The binder, a nanobody, covers a patch of the peptide methionine sulfoxide reductase MsrB from Gammaproteobacteria where loops and strands meet. This surface mixes aromatic side chains and cysteines with glycine-containing loops and several charged residues.

Target sequence: MKKINENLTPEELFVLKDKGTERPFTGKFDSFFEDGIYKCKNCDAELFRSDSKYDAGCGWPSFFEAANEKAIKYKEDNSIFGRPRTEILCASCDGHLGHVFEDGPKEKTGLRYCVNSISIDFDKEKNN

Starting nanobody: QVQLVETGGGLVQAGGSLRLSCAASGRDSGLYGMAWFRQAPGTEREFVALIFINGYTLYADSVKGRFVISRDNDKNMAYLQMNSLKSEDTAIYYCGALLPGIMPSYTDEADYDYWGQGTQVTVSS

All structures and binding effects described here come from computation, not from measurement. Residues are numbered sequentially along each chain, without an antibody scheme. Each trial makes one mutation in the reference, meaning the best design so far, and is judged against it.

Trial 1 makes Y106I in CDR3, which is predicted to be inconsequential for binding to the target. Isoleucine gives up the tyrosine's hydrogen bonds to target R112 and the A56 backbone, along with its contact with C58. It still rests against target D103 and R112 and keeps a main-chain hydrogen bond to D103, which may be enough here. The starting design remains the reference.

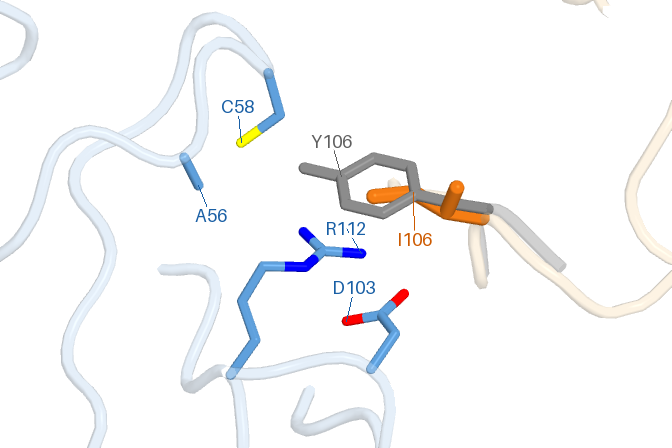
Y106I beside target A56, C58, D103 and R112, with the old side chain in gray, the new one in orange and target residues in blue. Throughout, dashed lines are the polar contacts of just the one model drawn; the discussion ignores those that don't recur across predictions.

In trial 2, it would seem that P104Y in CDR3 leaves predicted affinity where it was. The tyrosine trades proline's contact with target W60 for packing and a hydrogen bond with R83, while its main chain still bonds to R112. Binder I102, M103 and Y106 each lose some packing, so gains and losses may cancel. The mutation is not kept.

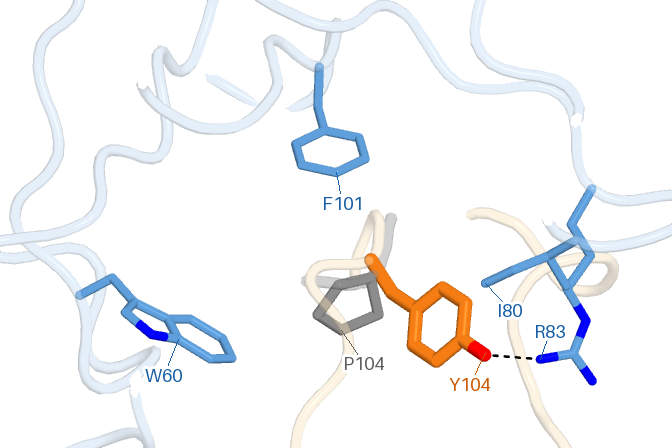
P104Y with target W60, I80, R83 and F101.

In trial 3, the CDR3 variant M103K is expected to lose a great deal of affinity. The methionine nestles among target T21, W60, G98, F101, C114, V115 and N116, and its backbone hydrogen-bonds to R85. The lysine variant cannot be placed reliably on the target, so its contacts are unknown. A likely reason is the cost of burying a charge in a largely nonpolar pocket. M103 stays.

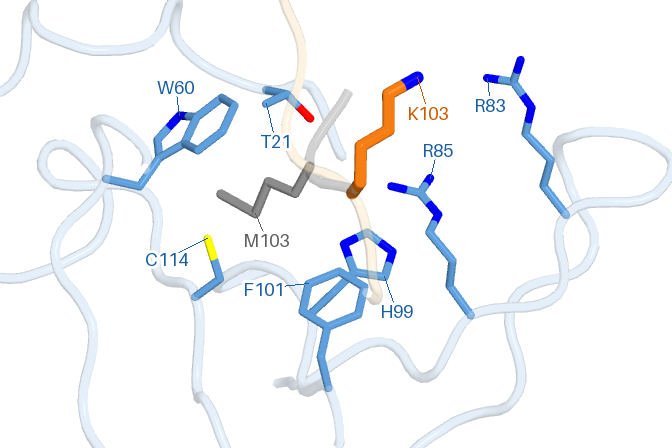
M103K laid onto the earlier design's pose, among target T21, W60, R83, R85, H99, F101 and C114.

Trial 4 makes Y56L in CDR2, which is computed to be very harmful to binding. The tyrosine lies along target A56 and G57 and hydrogen-bonds to the backbone of D55, whereas leucine touches only G57. A looser hold on this loop may contribute, though this trial alone cannot say which contact matters. The reference is unchanged.

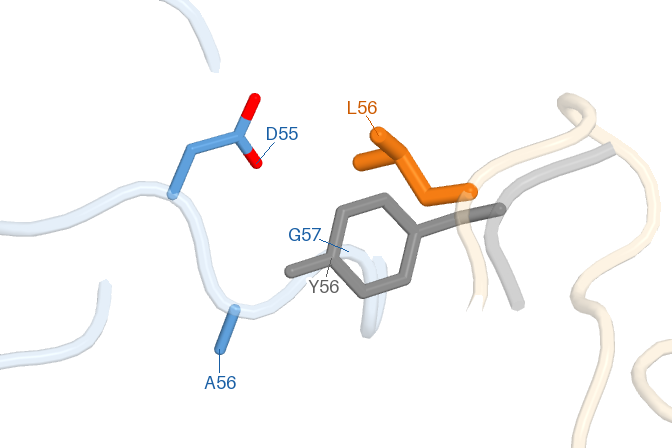
Y56L next to target D55, A56 and G57.

In trial 5, A110R in CDR3 appears to leave modelled affinity higher. The main-chain hydrogen bond to target R83 persists, and the longer side chain reaches P84, although binder I102 slips off target R83. The benefit plausibly comes from covering more of this loop, since the arginine forms no salt bridge. A110R joins the reference.

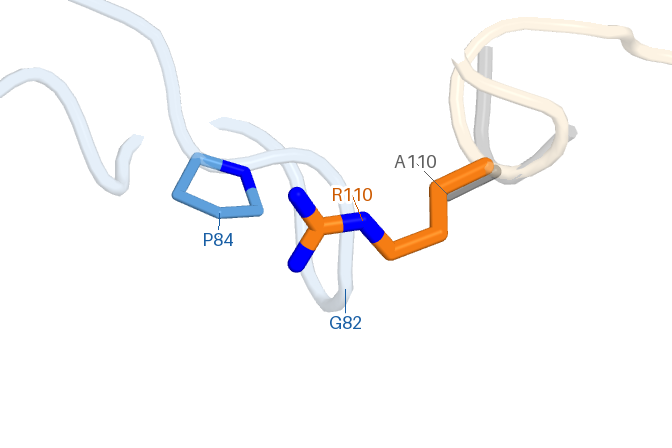
A110R with target G82 and P84.

In trial 6, the CDR2 variant L58H is predicted to gain affinity. Leucine only grazes target A56, while histidine sits against it and hydrogen-bonds to its backbone. A polar ring can satisfy an exposed peptide group as an aliphatic side chain cannot, which probably accounts for the gain. L58H is carried forward with A110R.

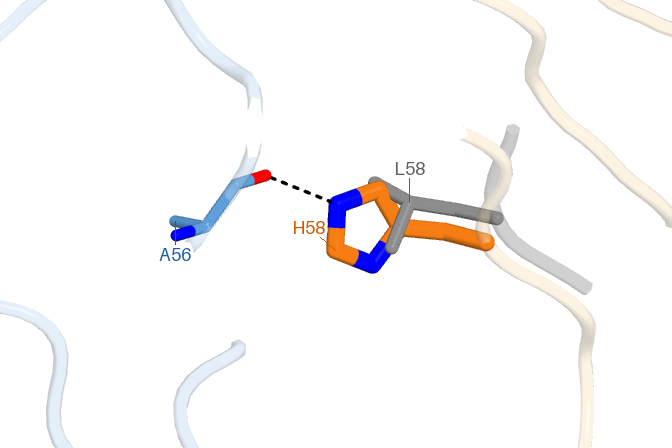
L58H beside target A56.

Trial 7 makes Y32W in CDR1, and for predicted binding it is very harmful. Like the tyrosine, tryptophan contacts target P24, F25, C58 and W60 and hydrogen-bonds to the C58 backbone. Elsewhere, binder I53 leaves target F25, and binder D111 gains a main-chain bond to target R83. These contacts do not readily explain so large a loss, though the bigger ring may strain the fit. The mutation is dropped.

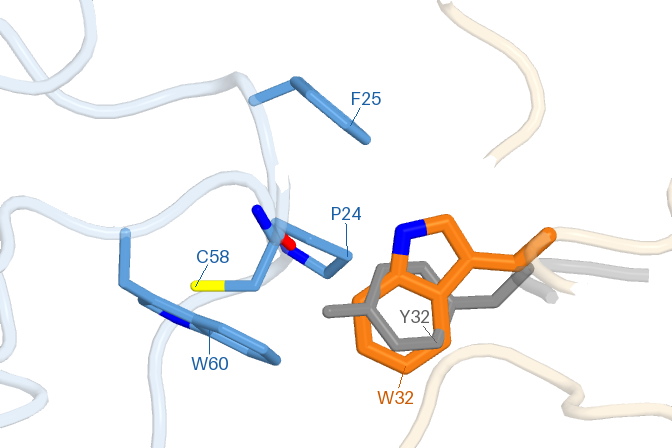
Y32W among target P24, F25, C58 and W60.

In trial 8, it would seem that Y32V leaves computed affinity far lower. Of the tyrosine's target partners, valine reaches only F25, and the hydrogen bond to C58 is gone. CDR3 contacts shift too: binder R110 and D113 lose their bonds to target R83, while binder D108 forms a salt bridge with it. Valine is probably too short to fill the site, and Y32 stays.

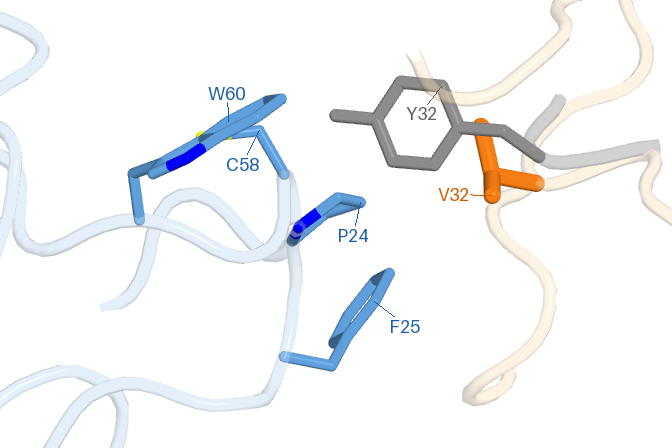
Y32V with target P24, F25, C58 and W60.

In trial 9, the Y32F variant is expected to lose affinity, though less severely than Y32W or Y32V. The ring still meets target P24, F25 and W60, but neither touches C58 nor bonds to its backbone. Binder I102 regains contact with target R83. Since phenylalanine lacks only the hydroxyl, the result suggests that this group contributes in its own right. The reference keeps its tyrosine.

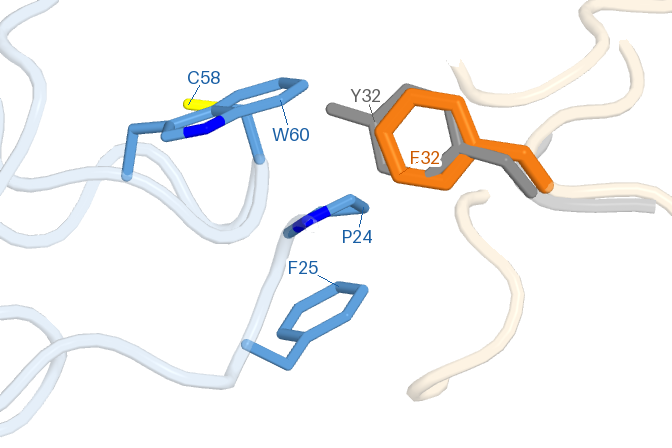
Y32F beside target P24, F25, C58 and W60.

Trial 10 makes Y32E, which is modelled as very harmful to binding. Glutamate retains only the contact with target P24. Binder Y56 also lets go of target D55 and A56, and binder M103 loses its bond to target R85. New contacts, including a salt bridge from binder D111 to target R83, do not compensate. A carboxylate seems a poor substitute for a ring among these nonpolar neighbours, and it is not adopted.

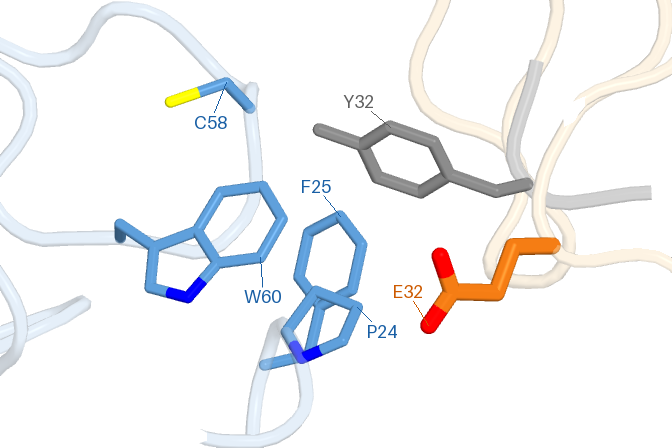
Y32E with target P24, F25, C58 and W60.

In trial 11, P104T appears to leave predicted affinity about where it was. In this reference the proline's only steady contact is its main-chain hydrogen bond to target R112, which threonine preserves. Together with P104Y, this suggests that the backbone matters more here than the side chain. P104 is retained.

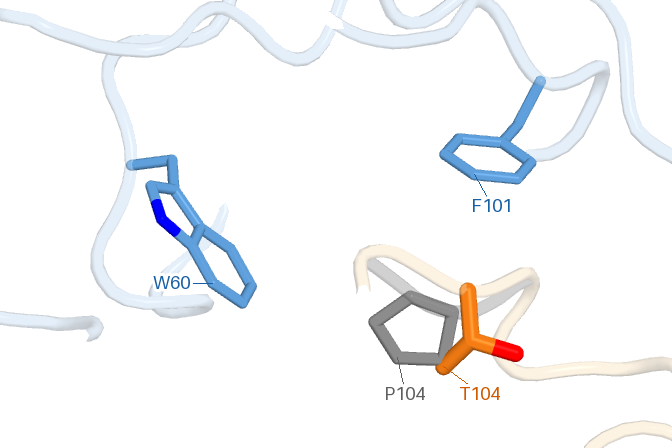
P104T near target W60 and F101.

In trial 12, the M103W variant is predicted to lose much of its affinity. As with lysine, no dependable bound arrangement emerges. Tryptophan is hydrophobic but broad and rigid, so the pocket lined by target W60, F101 and C114 probably needs methionine's slim, flexible shape as well as its lack of charge. The reference stands.

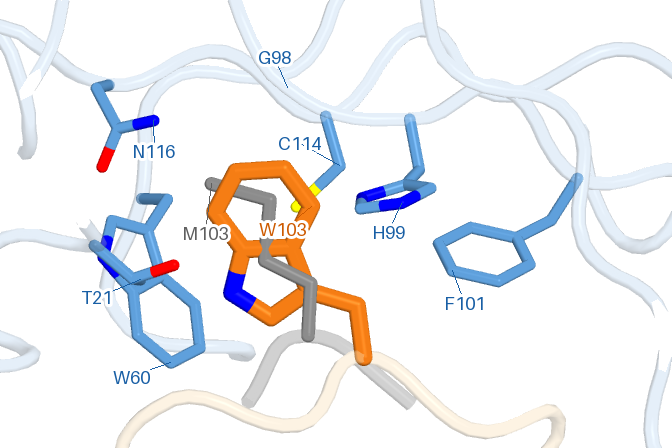
M103W among target T21, W60, G98, H99, F101, C114 and N116.

Trial 13 makes Y56E, which is inconsequential for computed binding. Glutamate stays against target D55 and G57, but loses A56 and the hydrogen bond to the D55 backbone, and brings a like charge close to D55. Binder R110 and D111 gain contacts around target R83, perhaps offsetting this and further losses at binder Y32 and M103. Y56L lost the same hydrogen bond, in an earlier reference, so that bond alone cannot explain leucine's result, and the contacts leave the difference unresolved. Y56 stays.

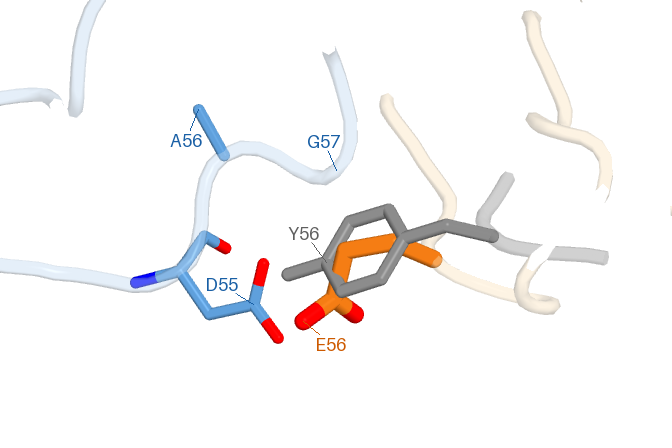
Y56E next to target D55, A56 and G57.

In trial 14, it would seem that G101S in CDR3 leaves expected affinity higher. Glycine just brushes target T21, and serine has no lasting target contact, so the effect is probably indirect. Binder P104 now meets target W60, and binder R110 moves from target P84 to lie against R83 and hydrogen-bond to the G82 backbone. The salt bridge from binder D113 to target R83 is lost. Serine is less flexible than glycine and may favor a better-fitting loop shape. G101S enters the reference.

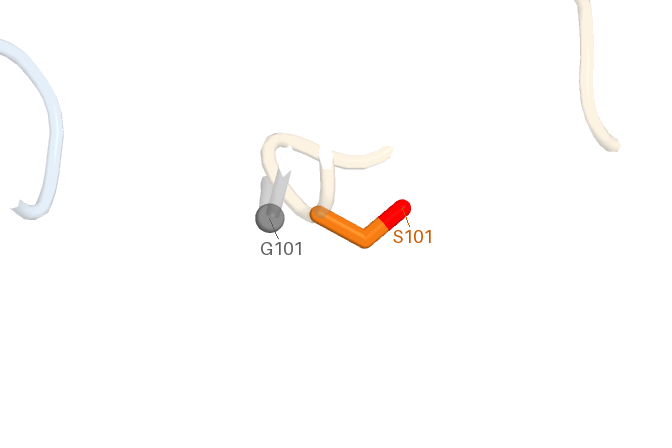
G101S, with no target residue close enough to be drawn.

In trial 15, the CDR3 variant S105K is predicted to lose affinity by a wide margin. Lysine touches target F101 as serine does, but neighbouring binder Y106 loses its hydrogen bonds to target A56 and D103. The long, charged side chain may displace this stretch of the loop. Y106I gave up the A56 bond without penalty, which points tentatively to the main-chain bond with D103. The mutation is not kept.

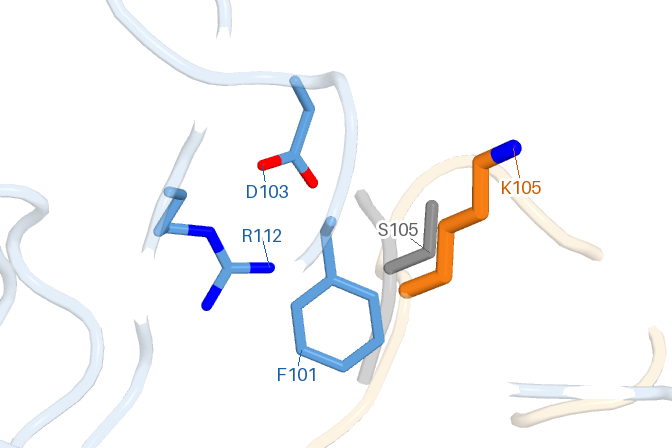
S105K with target F101, D103 and R112.

The best design overall combines L58H, G101S and A110R. It is predicted to bind far better than the starting nanobody, and its interface is modelled with confidence.

Final nanobody: QVQLVETGGGLVQAGGSLRLSCAASGRDSGLYGMAWFRQAPGTEREFVALIFINGYTHYADSVKGRFVISRDNDKNMAYLQMNSLKSEDTAIYYCGALLPSIMPSYTDERDYDYWGQGTQVTVSS

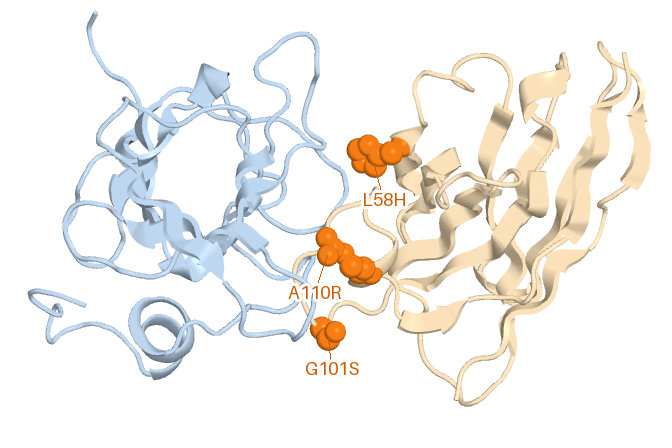
The whole final complex, with the target in pale blue, the binder in pale orange and the side chains that differ from the start as orange spheres.

The predictions favor a binder anchored at positions 103 and 32. Position 103 suits a slim, uncharged methionine in the pocket around target W60, F101 and C114. Position 32 suits tyrosine, with its ring against target P24, F25 and W60 and its hydroxyl bonded to the C58 backbone. Around these anchors, the models prefer side chains that reach the backbone of target loops, as binder H58 does at A56 and binder R110 at G82. They also prefer serine at binder position 101, apparently for loop shape, and serine over lysine at 105.

Binder positions 104 and 106 tolerate the substitutions tried, all of which preserve their main-chain bonds to target R112 and D103, respectively. Position 56 accepts tyrosine or glutamate. The predictions argue against lysine or tryptophan at 103, leucine at 56, lysine at 105, and any of the tested replacements for Y32, whether larger, smaller, charged or merely missing the hydroxyl.